The target is a bacterial DUF5615 domain-containing protein. Its binding site combines a helix bearing both nonpolar and charged side chains with neighboring strands and loops.

Target sequence: MEKIKLYIDEDLSDRIAVALRSKGFNVVSAHELDMRGKADKEQLAYATKHGRVLLPRNVKHFVILQREYYEKGMSHNGIVVTDYLPLKELSRRITNFLNVRQRDEIKNSLDWLQNYK

Starting design, a helical minibinder of 66 residues: RRARAFLEGAERAEAKYARELRRRFSAGFLREILGRFERAIDAGDEDEIREYGEIVEHVLEMLYSR

Structure prediction before any mutation:
């Protein structure tokens, strides 16, 4: 059983990580890991090194990174981007995502959190 | 307008290369981006047109860079 381990970008509230962990999910945030202010490339590299799927907000930057990784033959554990959402809605969609997907299903993919209503 | 022609070309590319796109993007990802691009064009929002146009360009270049 290979469950997703999630890494939440600094642009999202660290309260999300706390709430999800209280439900039994493996989630950490950039705020908790002293990764605030790091570039998007550094955030993805960190998530990849630690076996985590990255949840960021900047769609354009991560499309650019996805292209760069593809062109350079580099791998990551998956990226699921999101728009701004109210805290309760964000938590619900992340929960649905974590329940529906397994780690191997999202590897190297750029996904959209809106797909997990 | 030139942005609308680009949108129409991108919609055709999405339809033609859907299988290749799903290897790197979820099935709904590009469709959502194209929808936002279309809405920006319809609203005449030049900043959003530029933003989403750049995103679409990066996605299409992944299809053609091989």
């Amino acid at each position: 059983m290979e469950k997703i381990k999630l890494y939440i970008d600094e642009d999202l509230s660290d309260r999300i990580a706390v709430a999800l962990r209280s439900k039994g999910f493996n989630v950490v945030s950039a705020h908790e890991l002293d990764m605030r202010g790091k570039a998007d490339k550094e955030q993805l590299a960190y998530a990849t090194k630690h076996g985590r799927v990255l949840l960021p907000r900047n769609v354009k930057h991560f499309v650019i990174l996805q292209r760069e990784y593809y062109e350079k033959g580099m791998s990551h554990n998956g990226i699921v981007v999101t728009d701004y959402l109210p805290l309760k809605e964000l938590s619900r969609r992340i929960t649905n995502f974590l329940n529906v997907r397994q780690r191997d299903e999202i590897k190297n993919s750029l996904d959209w959190l809106q797909n997990y209503k | 307008r030139r942005a609308r022609a680009f949108l129409e070309g991108a919609e055709r590319a999405e339809a033609k290369y859907a299988r290749e796109l799903r290897r790197r993007f979820s099935a709904g990802f590009l469709r959502e981006i194209l929808g936002r691009f279309e809405r920006a064009i319809d609203a005449g929002d030049e900043d959003e047109i530029r933003e989403y146009g750049e995103i679409v360009e990066h996605v299409l270049e992944m299809l053609y860079s091989r």

All structures and outcomes here are predictions drawn from modeled interfaces, not measurements. Each trial mutates the parent, the best binder so far, and is compared with it. Only advantageous trials are carried forward.

## Trial 1

Binder Ser26 hydrogen-bonds to target Leu110, Asp111 and Asn115; Phe29 nestles among target Val59, Val63, Leu110 and Trp112; and Glu54 pairs with target Lys60. What follows from mutating serine 26 to leucine, phenylalanine 29 to aspartate and glutamate 54 to isoleucine?

The combination is predicted to be severely damaging, leaving no reliable binding pose. Placing aspartate's charge in a hydrophobic patch is a plausible cause, though any of the three could contribute.

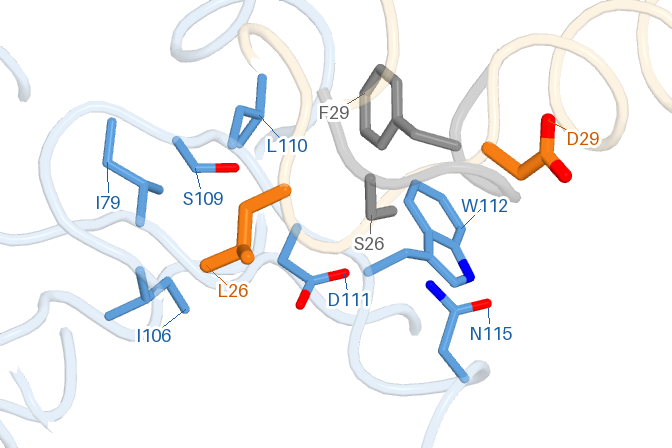
Phenylalanine 29 to aspartate and serine 26 to leucine, overlaid on the parent's pose, with old side chains gray, new ones orange, and target residues including Leu110, Asp111 and Trp112 blue. The close-ups each come from a single predicted structure, whose polar contacts are dashed; the text counts only contacts that most of the models share.

## Trial 2

In the binder's third helix, Glu51 lies against target Lys60 and forms a salt bridge with it. How does glutamate 51 to glycine fare?

It is predicted to be tolerated, with little change. Glycine makes no lasting target contact, but binder Glu54 also pairs with that lysine and may suffice.

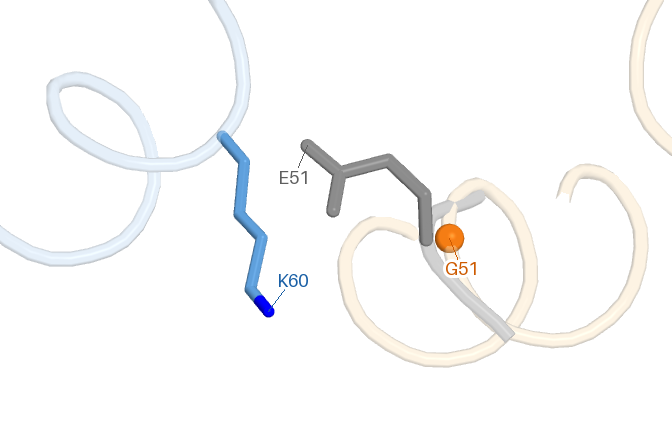
Glutamate 51 to glycine beside target Lys60.

## Trial 3

Binder Ile55 rests on target Lys60 and Val63, binder Val59 grazes target Val63, and binder Met62 meets target Gln66, Arg67 and Tyr70. What happens with isoleucine 55 to alanine, valine 59 to phenylalanine and methionine 62 to serine?

Together they are predicted to be very damaging, and no dependable complex emerges. Shrinking two side chains while enlarging the one between them probably spoils the third helix's fit.

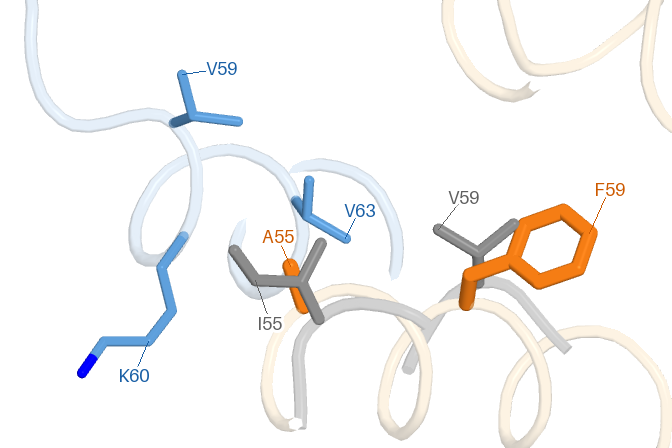
Isoleucine 55 to alanine and valine 59 to phenylalanine near target Val59, Lys60 and Val63.

## Trial 4

The binder's loop residue Ser26 bonds to target Leu110, Asp111 and Asn115, while Met62 leans on the target helix. What is the effect of serine 26 to lysine with methionine 62 to tryptophan?

The pair is predicted to be tolerated. Lys26 keeps the backbone bond to target Leu110 and reaches the backbone of target Glu105, but loses serine's other hydrogen bonds and approaches the target's like-charged Arg101. Trp62 covers the same residues as methionine. Gains and losses may cancel.

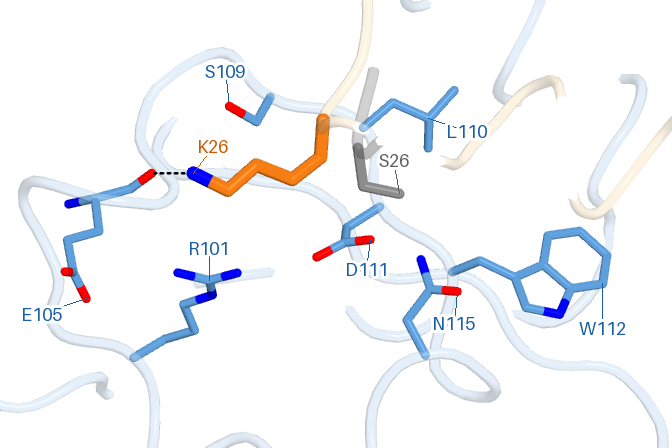
Serine 26 to lysine with target Arg101, Glu105, Leu110 and Asp111.

## Trial 5

Binder Glu32 touches target Trp112, and binder Ile55 contacts target Lys60 and Val63. What comes of glutamate 32 to phenylalanine with isoleucine 55 to glutamine?

This trial is predicted to be strongly damaging, and the binder cannot be placed with confidence. Polar glutamine may suit the valine surface poorly, although the bulky phenylalanine could also be responsible.

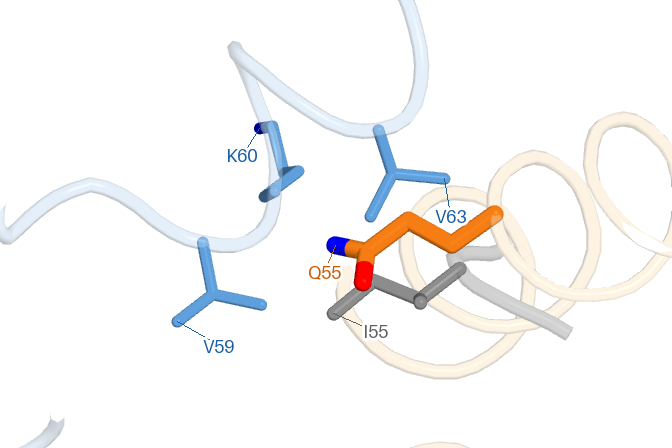
Isoleucine 55 to glutamine facing target Val59, Lys60 and Val63.

## Trial 6

Phe25, in the loop after the binder's first helix, sits against target Gln66 and Leu110. What does phenylalanine 25 to glycine do?

This one mutation is predicted to be severely damaging, with no credible pose remaining. Glycine removes the ring's packing surface and probably loosens a loop that pairs with the target's backbone.

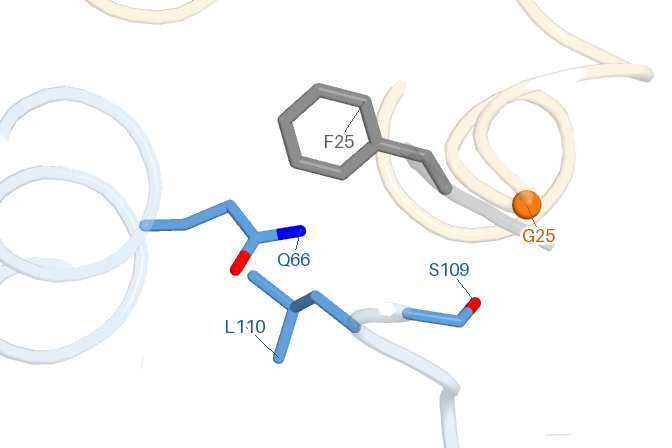
Phenylalanine 25 to glycine, overlaid on the parent's pose near target Gln66, Ser109 and Leu110.

## Trial 7

Binder Arg24 and Met62 both touch target Tyr70, and the arginine's backbone bonds to target Gln66 and Leu110. How do arginine 24 to tyrosine and methionine 62 to tyrosine compare with the parent?

They are predicted to be tolerated, ranking about level with it. Tyr24 preserves those contacts, likely because backbone bonds depend little on the side chain. Tyr62 hydrogen-bonds to the backbone of target Val63 and Arg67, but losses elsewhere, including binder His58's bond to that arginine, may offset this.

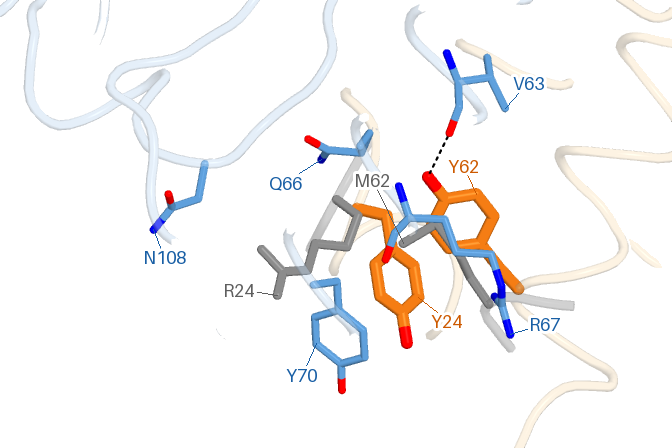
Arginine 24 to tyrosine and methionine 62 to tyrosine around target Val63, Gln66, Arg67 and Tyr70.

## Trial 8

Binder Arg24 contacts target Gln66, Tyr70 and Leu110, while binder Arg36 and Glu54 form salt bridges with target Asp83 and Lys60, respectively. What results from arginine 24 to lysine, arginine 36 to methionine and glutamate 54 to histidine?

The set is predicted to be highly damaging and yields no trustworthy pose. Removing two salt bridges together may be the reason, but no single mutation can be blamed.

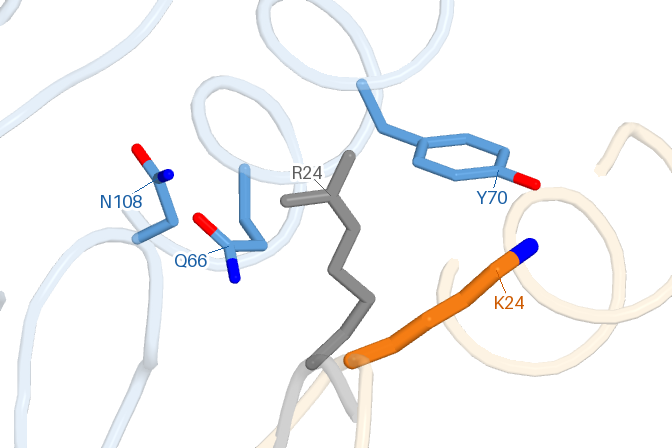
Arginine 24 to lysine, overlaid on the parent's pose beside target Gln66, Tyr70 and Asn108.

## Trial 9

From the binder's second helix, Arg36 pairs with target Asp83 and lies along target Trp112. What about arginine 36 to leucine alone?

The mutation is predicted to be tolerated. Leucine gives up the salt bridge but still touches the tryptophan, suggesting that nonpolar contact is enough here.

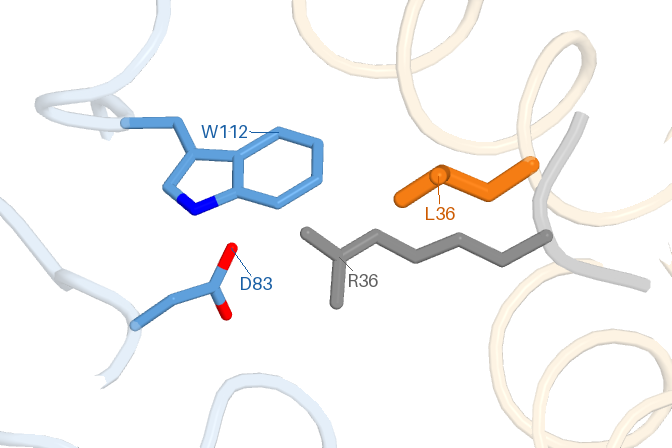
Arginine 36 to leucine with target Asp83 and Trp112.

## Trial 10

Binder Glu32 also rests on target Trp112. How does glutamate 32 to glutamine turn out?

Removing the charge is predicted to be tolerated, without clear gain. Gln32 keeps the contact and adds a hydrogen bond to target Asn115, which may merely replace one with water.

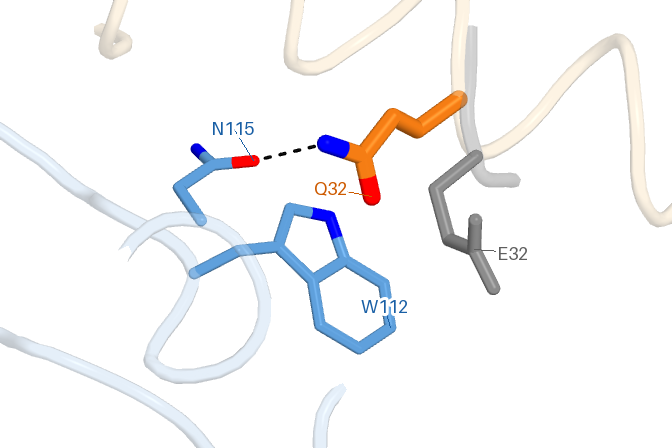
Glutamate 32 to glutamine near target Trp112 and Asn115.

## Trial 11

Binder Phe29 occupies the hydrophobic patch between the target's helix and strand, and binder Val59 brushes target Val63. What follows from phenylalanine 29 to tyrosine with valine 59 to alanine?

These modest chemical changes are predicted to be very damaging, and no convincing complex forms. The patch may offer tyrosine's hydroxyl neither room nor a partner, though alanine could also weaken the binder's own packing.

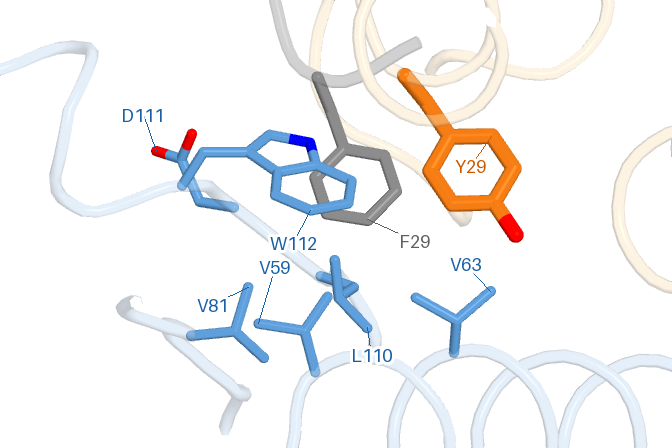
Phenylalanine 29 to tyrosine among target Val59, Val63, Leu110 and Trp112.

## Trial 12

Binder Arg36 engages target Asp83 and Trp112, while binder His58 touches target Ile64 and hydrogen-bonds to target Arg67. What do arginine 36 to lysine and histidine 58 to isoleucine bring?

Little changes, and the pair is predicted to be tolerated. Lysine retains both of arginine's contacts. Ile58 lies against target Val63, Ile64 and Arg67, perhaps compensating for the lost hydrogen bond.

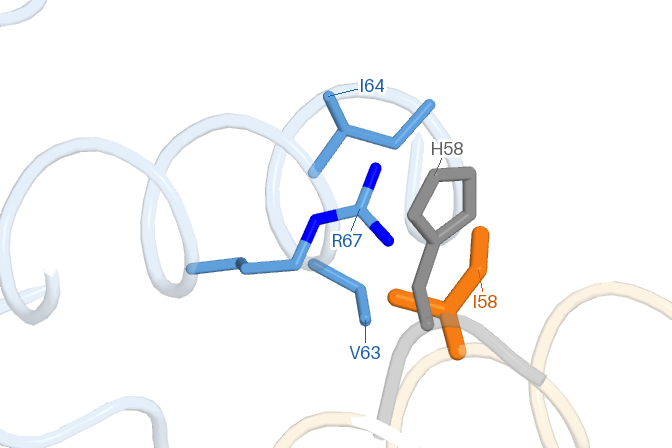
Histidine 58 to isoleucine beside target Val63, Ile64 and Arg67.

## Trial 13

Ile33, in the binder's second helix, presses against target Trp112. How does isoleucine 33 to leucine fare?

It is predicted to be advantageous, and the variant becomes the parent. Leu33 only skims the tryptophan, and binder Met62 loses contact with target Gln66, so the contacts do not explain the gain. Leucine's greater preference for helices might.

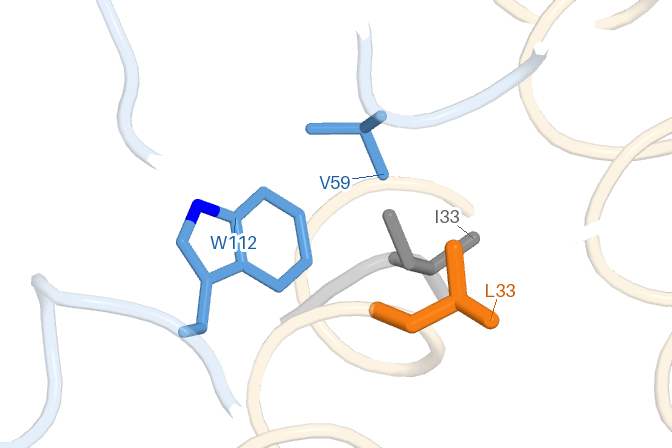
Isoleucine 33 to leucine near target Val59 and Trp112.

## Trial 14

Binder Glu61 forms a salt bridge with target Arg67, and neighboring Met62 touches target Arg67 and Tyr70. What happens with glutamate 61 to alanine and methionine 62 to isoleucine?

The pair is predicted to be strongly advantageous, and both mutations carry forward. The salt bridge disappears, but both positions keep their packing partners. Binder Glu20 gains a hydrogen bond to target Tyr70, and binder Arg24 gains packing and a hydrogen bond with target Gln66. Shorter side chains may let the helices settle better, though the two effects cannot be separated.

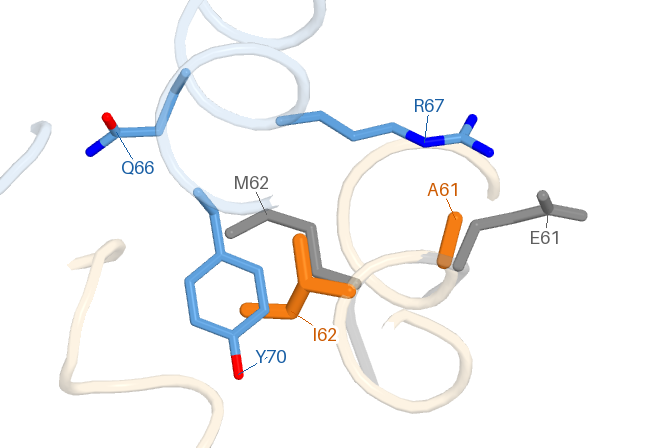
Methionine 62 to isoleucine and glutamate 61 to alanine with target Gln66, Arg67 and Tyr70.

## Trial 15

Binder Glu20 now bonds to target Tyr70, whereas binder Glu14 and Leu63 make no persistent target contact. What comes of glutamate 14 to phenylalanine, glutamate 20 to lysine and leucine 63 to alanine?

The trio is predicted to be advantageous and enters the parent. Lys20 scarcely reaches the tyrosine, which hydrogen-bonds to binder Ser65 instead, and binder Leu33 loses touch with target Trp112. Phe14 and Ala63 remain off the interface. These contacts offer no clear explanation.

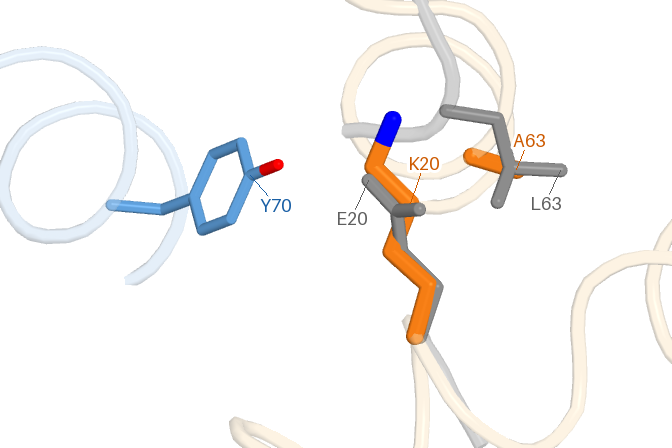
Glutamate 20 to lysine and leucine 63 to alanine, shown with target Tyr70.

## Trial 16

Binder Arg1 has no stable target contact, and binder Glu32 still lies on target Trp112. What is the effect of arginine 1 to serine with glutamate 32 to leucine?

Together they are predicted to be advantageous, so both are kept. Ser1 stays off the interface, while Leu32 rests on the tryptophan. A nonpolar side chain plausibly suits that ring better, although the terminal mutation may contribute.

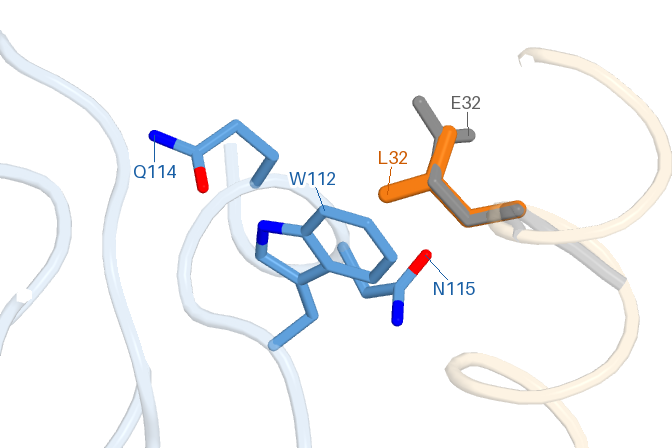
Glutamate 32 to leucine beside target Trp112, Gln114 and Asn115.

## What the predictions favor

The best design combines the mutations of trials 13 through 16 and is predicted to bind far better than the start.

Final sequence: SRARAFLEGAERAFAKYARKLRRRFSAGFLRLLLGRFERAIDAGDEDEIREYGEIVEHVLAIAYSR

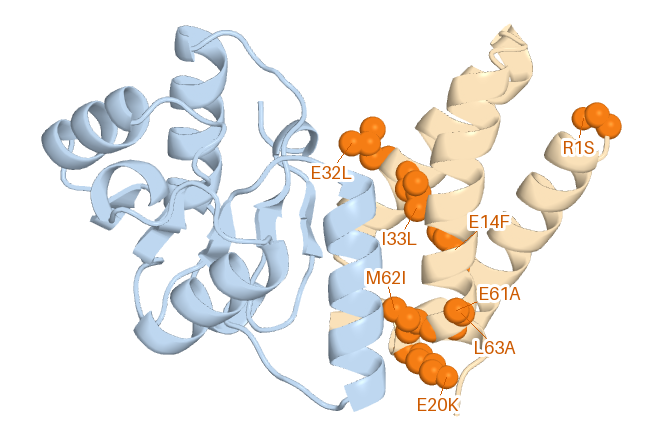
The final complex, with the target pale blue, the binder pale orange and side chains that differ from the start as orange spheres.

The predictions favor a hydrophobic center on the binder: Phe25 against target Gln66 and Leu110, Phe29 among target Val59, Val63, Leu110 and Trp112, and Ile55 against target Lys60 and Val63. Of these, only Phe25 is tested alone. Beside them, binder positions 24 and 26 pair with the backbone of target Leu110 and accept some side-chain variety.

Around this center, the favored binder has leucines at 32 and 33 near target Trp112, with compact, nonpolar Ala61 and Ile62 on the target helix. Its salt bridges from positions 36, 51 and 61 each appear dispensable, while Glu54 is safer kept, since both trials that replace it are predicted to be very damaging. The models argue most directly against glycine at binder position 25 and, less certainly, against polar groups at 29 and small or polar side chains at 55.